# Fitting a minibinder to a PaaI family thioesterase

The target, a PaaI family thioesterase from Actinomycetota: MAEERAGERAGESVVSAEEINRFLEAEFPGSSSGCEAVGDGWAIAIARTDRMQLRPGGIVSGPTVFAVCDAALYYACFTRVGIEPMTLTSELSIRFLRPARGAELRARADLHQVGRRAIIGSIVAWTDDPSRPVAVAQGTYMRPTV

The starting minibinder, 65 residues long: MFKHEEIINGELVAFYFNDDGSVRLILPDASLEERRAFLESAKRKVENPDALEIIETYLRMRLIR

Predicted starting complex, target first:
Amino acid sequence: MAEERAGERAGESVVSAEEINRFLEAEFPGSSSGCEAVGDGWAIAIARTDRMQLRPGGIVSGPTVFAVCDAALYYACFTRVGIEPMTLTSELSIRFLRPARGAELRARADLHQVGRRAIIGSIVAWTDDPSRPVAVAQGTYMRPTV
Amino acid sequence: MFKHEEIINGELVAFYFNDDGSVRLILPDASLEERRAFLESAKRKVENPDALEIIETYLRMRLIR
Repeated sequence: MAEERAGERAGESVVSAEEINRFLEAEFPGSSSGCEAVGDGWAIAIARTDRMQLRPGGIVSGPTVFAVCDAALYYACFTRVGIEPMTLTSELSIRFLRPARGAELRARADLHQVGRRAIIGSIVAWTDDPSRPVAVAQGTYMRPTV
Repeated sequence: MFKHEEIINGELVAFYFNDDGSVRLILPDASLEERRAFLESAKRKVENPDALEIIETYLRMRLIR
């Protein structure tokens, strides 16, 4: 869509990963998740597994994978609307595909719709091989009124 | 399977933790206090430890966002 880019800047996030990480350090000290990378309508969250409580066999728990997926979608929202702390999860669904083992857990969120209130995206999570995801998810964030 | 549903101002608010491991969370488009109240209600009913961990993660997010 040459026309699908009308009115938007191509290939750019309105915030950097560094700006997101400074925000996270200030407002969420001690968070296990951070922002590794951003682009226009997407972000990658990263969490180190040596900072986690792991299940037997060195497996990252489902709840932890769910939280990192949610974090990725949160950061992806910022790439289009700026840092808005009160843009909050409205709905998130996840399916677990494989046990999550590895030094790092990553999730990439991609936005598919940015409305006045609702922001909709999908997430893929992996540990050591992005071609073999450990989970897929989708969700909606809602921007604050006013 | 754990399921907790409420209707708040005509809107479904829910937490589903299914036997196949899938999870769906629908939170109120509302204040942090209303989101917390829903999660506390779900917490009082839940027995599954993984489902509880998700609820508690989202309760902490009021403080960590």

The site centres on a target strand running from Leu88 to Phe96, which pairs backbone to backbone with the binder's third strand and following loop. Alongside, the binder's second helix lies over the target helix bearing Pro63, Phe66 and Asp70. The target's Arg55, Arg95 and Arg117 offer charges around the edges. All structures and binding effects described here are computed, not measured.

## 1. P28G

The binder's Pro28, in the loop after the pairing strand, has no lasting contact with the target. With glycine there, predicted affinity increases, and this becomes the best design so far.

Gly28 forms a backbone hydrogen bond with the target's Ser90. Glycine supplies the amide hydrogen and flexibility that proline lacks, which probably lets the pairing extend.

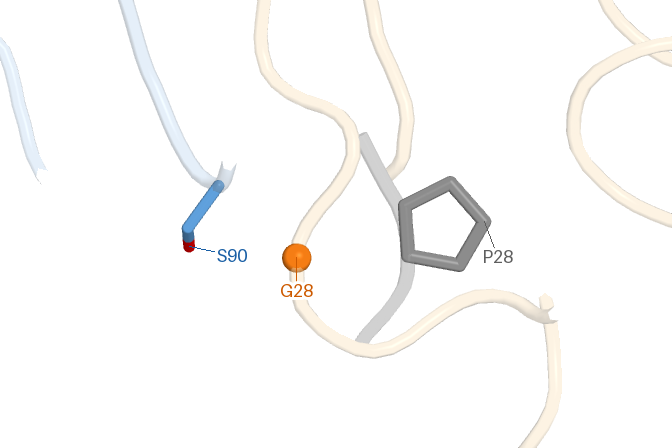
P28G beside the target's Ser90, with the old side chain in gray, the new one in orange and target residues in blue. Here and below, any dashes link polar atoms that lie close in one sampled model; the text counts only contacts that most of the models share.

## 2. R35F

In the binder's first helix, Arg35 rests against the target's Leu88 and hydrogen-bonds to the backbone of Thr89. Phenylalanine ranks far worse and is dropped.

No reliable binding arrangement emerges. A ring cannot replace that hydrogen bond, and may fit poorly where a flexible chain lay.

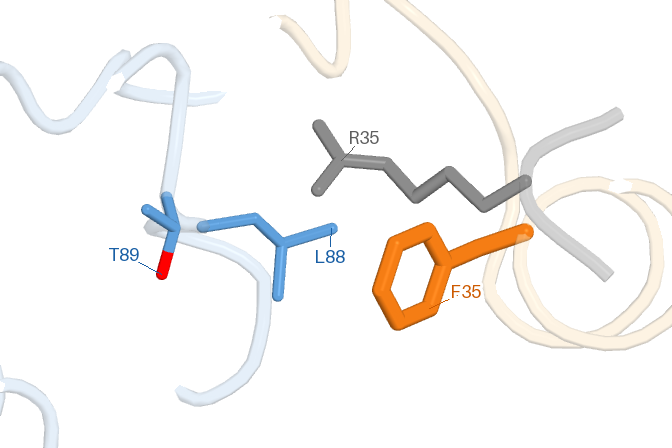
R35F with the target's Leu88 and Thr89.

## 3. L25Y

The binder's Leu25 pairs through its backbone with the target's Leu92. Tyrosine here is expected to hurt badly, so leucine stays.

Tyr25 keeps the pairing and touches the target's Phe66, so the contacts do not explain the loss. A ring may be awkward between strand and helix.

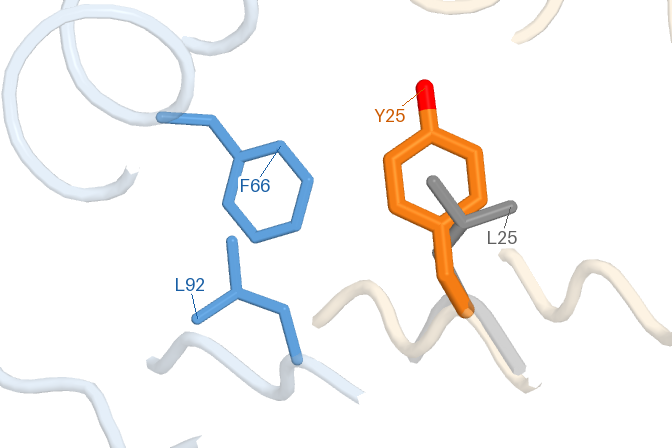
L25Y with the target's Phe66 and Leu92.

## 4. E53A + R62W

Both positions lie in the binder's second helix. Glu53 makes a salt bridge to the target's Arg55, hydrogen-bonds to Ser61 and touches Pro63, while Arg62 only grazes the target's Phe28. The pair comes out ahead in the prediction and is carried forward.

Ala53 retains just the Pro63 contact. Trp62 settles against the target's Phe28, Tyr74 and Leu88 and hydrogen-bonds to Asp70, while the binder's Tyr58 gains a hydrogen bond to the target's Thr89. Covering that nonpolar patch plausibly helps, though neither substitution is tested alone.

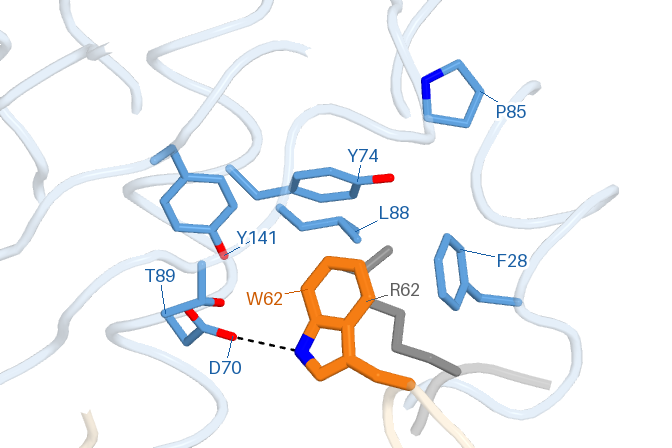
R62W among the target's Phe28, Asp70, Tyr74 and Leu88.

## 5. R24Q + R35N + I54E + Y58H

The binder's Arg24 forms a salt bridge with the target's Glu91, and Arg35 holds Leu88 and Thr89. Binder residues Ile54 and Tyr58 both cover the target's Phe66. Predicted affinity decreases sharply, and the variant is discarded.

The binder finds no dependable placement. Losing a salt bridge while putting a charge on a nonpolar surface could explain this, but the blame cannot be divided.

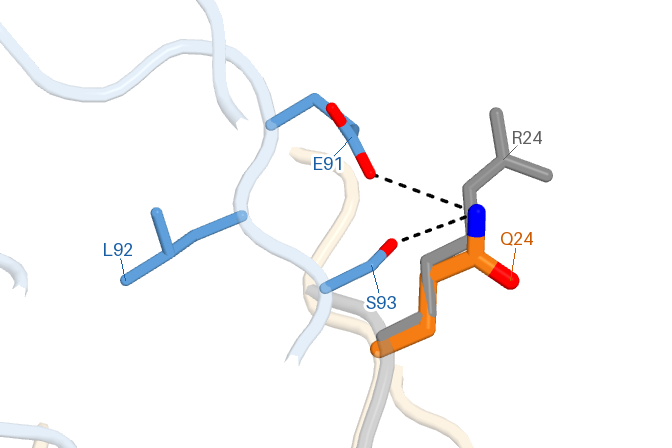
R24Q with the target's Glu91, Leu92 and Ser93.

## 6. T57S

Thr57, in the binder's second helix, touches the target's Pro63. Serine ranks about the same, and threonine is retained.

Ser57 loses the contact, while the binder's Asp50 picks up Pro63 and its Tyr58 switches from the target's Thr89 to Asp70. The methyl group seems dispensable.

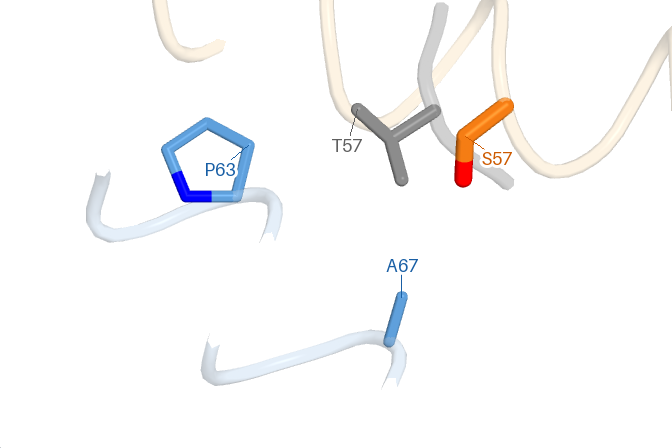
T57S near the target's Pro63 and Ala67.

## 7. L27I

The binder's Leu27 makes a backbone hydrogen bond with the target's Ser90. Its isomer isoleucine comes out far behind in the prediction and is not kept.

The bond survives and Ile27 adds contact with Ser90, although the binder's Tyr58 again trades Thr89 for Asp70. The contacts offer no clear cause; branching near the backbone may strain this loop.

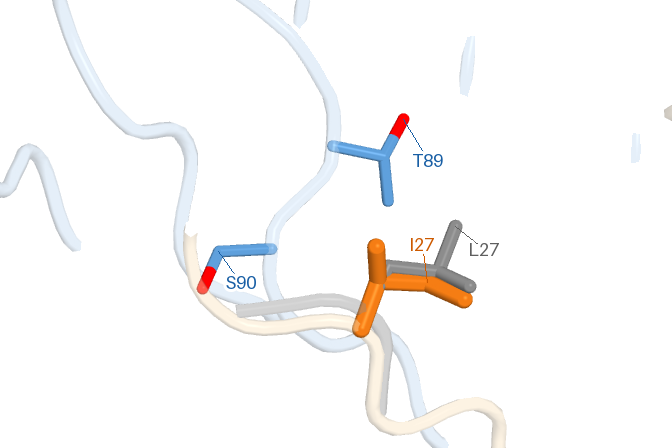
L27I with the target's Thr89 and Ser90.

## 8. Y58F + M61H

The binder's Tyr58 touches the target's Phe66 and hydrogen-bonds to Thr89; its Met61 lies against the target's Ala67 and Asp70. This combination is expected to hurt and is set aside.

Phe58 still covers Phe66 but has no hydroxyl to bond with. His61 makes only glancing contact, and the binder's Trp62 loses the target's Phe28 and Tyr74. Either substitution could be responsible.

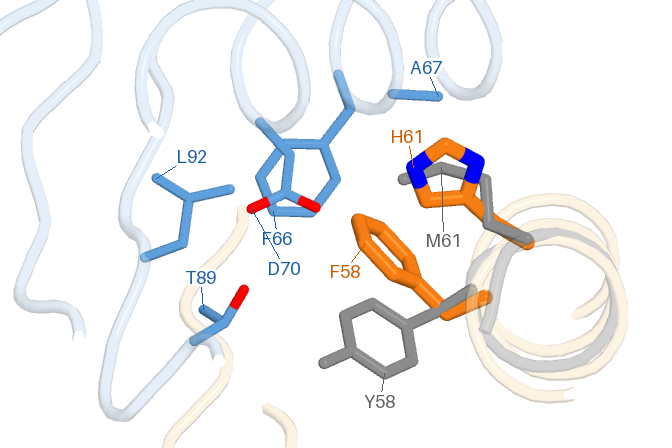
Y58F and M61H with the target's Phe66, Ala67, Asp70 and Thr89.

## 9. L25A + L27F + Y58W + W62Y

The binder's Leu25 and Leu27 pair with the target strand, its Tyr58 spans the target's Phe66 and Thr89, and its Trp62 covers the patch around Tyr74. The variant ranks much worse and is abandoned.

Backbone pairing persists at 25 and 27, but Trp58 makes no hydrogen bond and Tyr62 merely brushes the target. The binder's Gly28 also loses some bonding to the target's Ser90. Changing so many side-chain volumes probably upsets the fit.

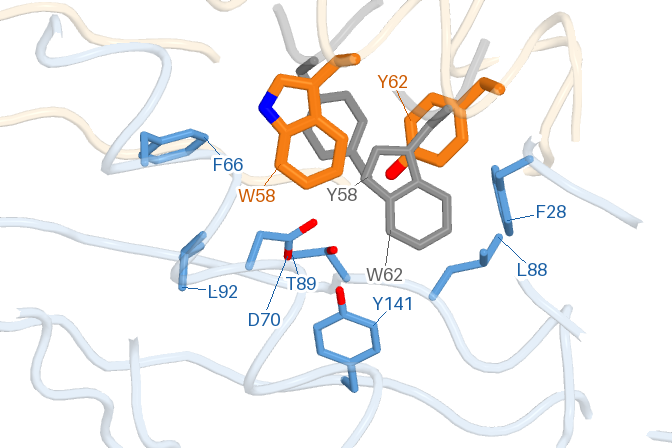
W62Y and Y58W with the target's Phe28, Phe66, Asp70 and Thr89.

## 10. S22D + D29Q + M61I + W62Y

The binder's Ser22 touches the target's Arg95, and its Asp29 forms a salt bridge with Arg117. Binder residues Met61 and Trp62 meet the target around Asp70. Together the substitutions increase predicted affinity, giving a new best design so far.

Asp22 makes a salt bridge to the target's Arg95, taking over from the binder's Asp20, and hydrogen-bonds to the target's Phe96 backbone. Gln29 hydrogen-bonds to the target's Arg117 and lies against Met142. The binder's Tyr58 now bonds to Asp70, and its Leu25 touches Phe66.

Ile61 and Tyr62 hardly reach the target, so tryptophan's broad contact is evidently not essential. Gains at both ends of the strand may compensate, though none is isolated.

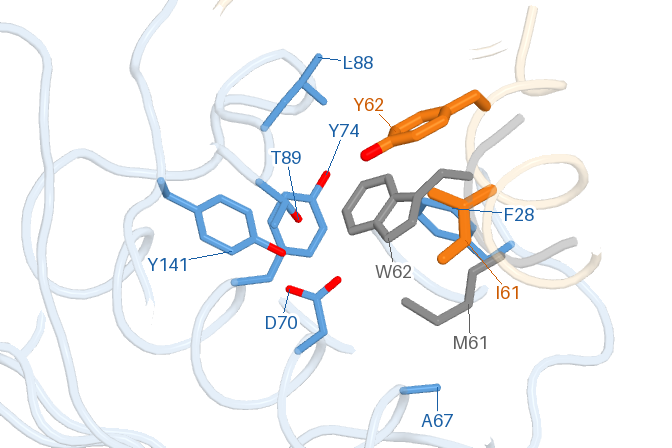
W62Y and M61I near the target's Phe28, Asp70, Tyr74 and Leu88.

## 11. L25F + Y58H

The binder's Leu25 and Tyr58 share the target's Phe66, with Tyr58 also bonding to Asp70. The variant falls far behind in the prediction and is dropped.

Both new residues touch Phe66, but His58 misses Asp70. That lost bond may matter, as may a ring at 25, given the result for L25Y.

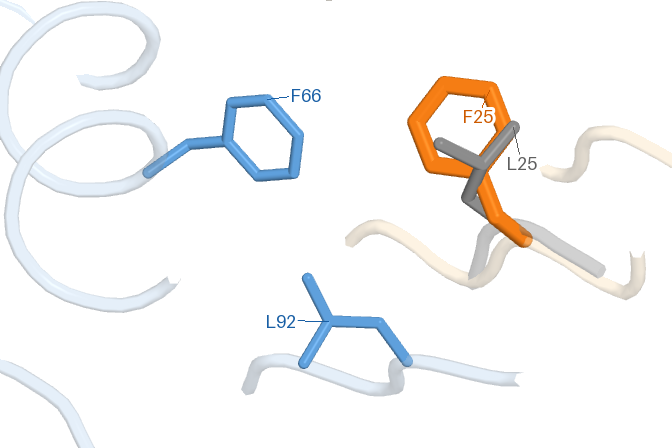
L25F with the target's Phe66 and Leu92.

## 12. D22S + I54L + Y58F + I61M

The binder's Asp22 holds the target's Arg95 and Phe96. In the binder's helix, Ile54 covers the target's Pro63 and Phe66, Tyr58 bonds to Asp70, and Ile61 skims Phe28. Predicted affinity decreases steeply, so none of these is adopted.

Leu54 keeps the same partners and Met61 regains Asp70, but Ser22 and Phe58 lose their polar bonds. Those losses are the likeliest cause, even though the binder's Asp20 returns to Arg95.

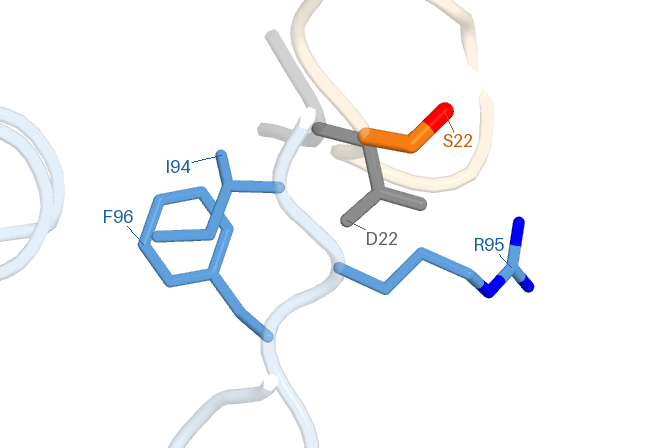
D22S with the target's Ile94, Arg95 and Phe96.

## 13. L25A + I26F + L32V + Y58L

The binder's Leu25 and Tyr58 contact the target's Phe66, its Ile26 grazes Ser90 and Glu91, and its Leu32 touches Met86. The set is expected to hurt greatly and is rejected.

Phe26 reaches Glu91 and Val32 keeps Met86, but Ala25 no longer meets Phe66 and Leu58 cannot bond to the target's Asp70. The binder's Arg24 also loses its salt bridge. Together these losses probably outweigh the added contact.

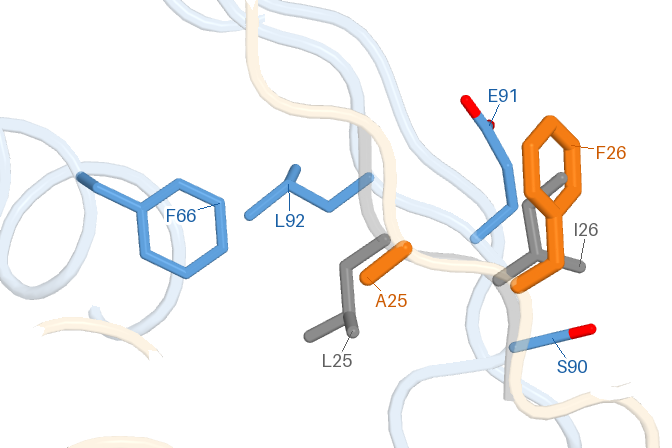
L25A and I26F with the target's Phe66, Ser90, Glu91 and Leu92.

## 14. R24L + L27K + G28A + Q29D

The binder's Arg24 pairs its charge with the target's Glu91, Leu27 and Gly28 bond to Ser90, and Gln29 meets Arg117 and Met142. This variant ranks far worse and goes no further.

No convincing complex is modelled. Leucine cannot complement Glu91, and the loop may need glycine's freedom, but these effects are confounded.

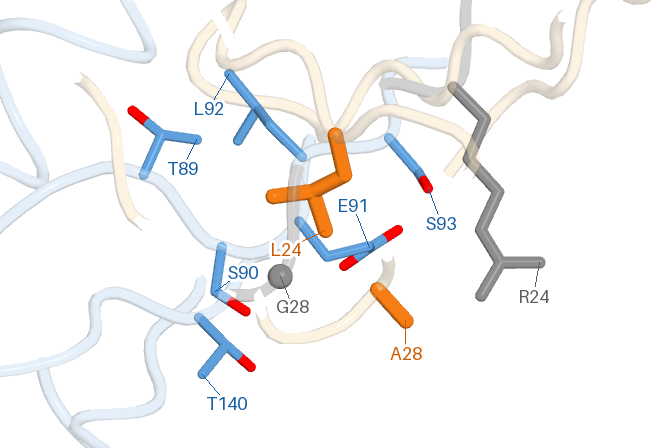
R24L and G28A, overlaid on the earlier design's pose, along the target strand from Thr89 to Ser93.

## 15. D22N + I26V + A53G + Y62F

The binder's Asp22 engages the target's Arg95 and Phe96, and its Ala53 touches Pro63. Binder residues Ile26 and Tyr62 make only marginal contact. The variant comes out behind in the prediction and is not kept.

Asn22 loses both salt bridge and hydrogen bond, suggesting that the charge matters. Val26 stays marginal and Phe62 loses touch with the target. Gly53 scarcely reaches Pro63 and may also loosen the helix.

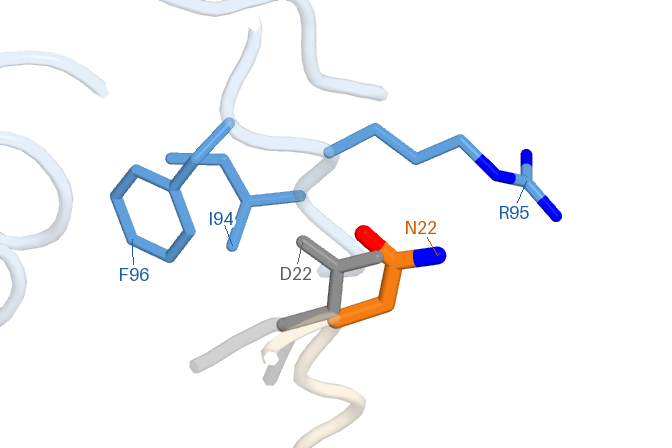
D22N with the target's Ile94, Arg95 and Phe96.

## 16. G21A + D22P + R24Y + G28E

The binder's Gly21 brushes the target's Phe96, Asp22 and Arg24 form salt bridges to Arg95 and Glu91, and Gly28 bonds to Ser90. Predicted affinity drops heavily, and the variant is discarded.

The modelled placement is unreliable. Neither salt bridge is chemically possible now, and proline may distort the strand.

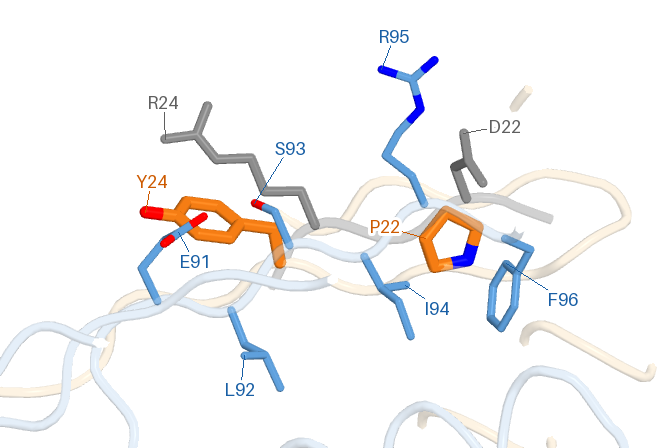
D22P and R24Y, overlaid on the earlier design's pose, along the target strand from Glu91 to Phe96.

## 17. V23M + R24K + Q29L + D50E

The binder's Val23 touches the target's Phe66 and pairs with Ile94. Its Arg24, Gln29 and Asp50 make polar bonds to the target's Glu91, Arg117 and Arg55, respectively. These substitutions rank worse and are not adopted.

Lys24 and Glu50 preserve their salt bridges, and Met23 adds the target's Phe96. However, Leu29 cannot bond to Arg117, and the binder's Gly28 loses part of its bonding to Ser90. A less secure loop may explain the decline.

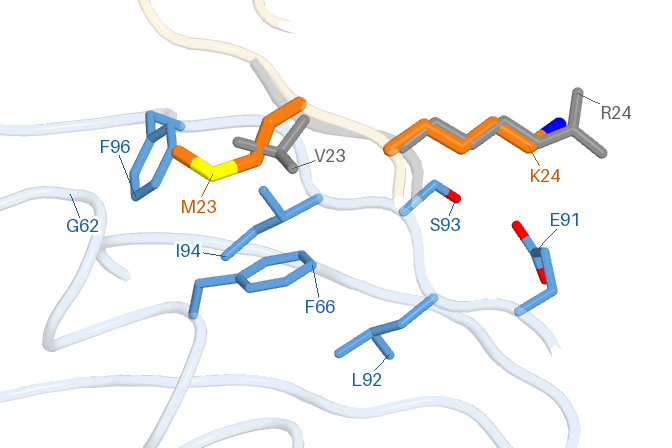
V23M and R24K with the target's Phe66, Glu91, Ile94 and Phe96.

## What this target wants from a binder

The best design overall is variant 10: MFKHEEIINGELVAFYFNDDGDVRLILGQASLEERRAFLESAKRKVENPDALAIIETYLRIYLIR

It carries S22D + P28G + D29Q + E53A + M61I + R62Y, ranks far better than the start, and has a confidently predicted interface.

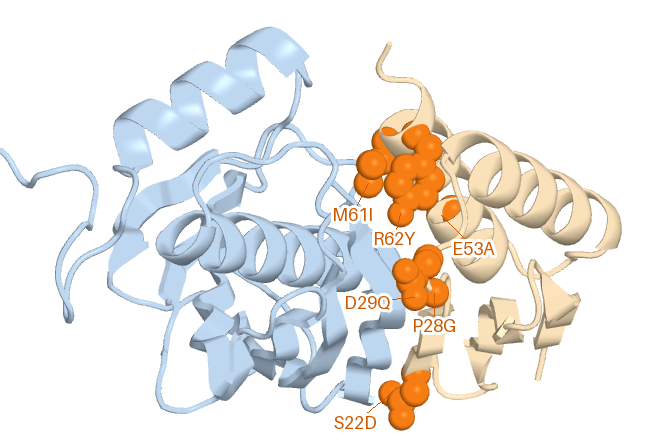
The final complex, with the target in pale blue, the binder in pale orange and side chains that differ from the start as orange spheres.

The predictions favor backbone pairing of binder residues 23, 25 and 27 with the target's Ile94, Leu92 and Ser90, extended by glycine at 28. Around this they favor complementary side chains on the binder: aspartate at 22 for Arg95, a positive charge at 24 for Glu91, a hydrogen-bonding residue at 29 for Arg117, and arginine at 35 for Leu88 and the Thr89 backbone.

Over the target's Pro63 and Phe66, the favored binder surface is nonpolar, built from Val23, Leu25, Ala53 and Ile54, with Asp50 reaching the target's Arg55 at its rim. The binder's Tyr58 combines a ring for Phe66 with a hydroxyl for Asp70. Every variant replacing it ranks worse, although always alongside other substitutions. Binder positions 57, 61 and 62 appear more forgiving.

The clearest things to avoid in the binder, each tested alone, are proline at 28, phenylalanine at 35, tyrosine at 25 and isoleucine at 27. The last two keep their backbone bonds and add contact, yet predicted affinity falls sharply, so extra contact is no guarantee of a better design.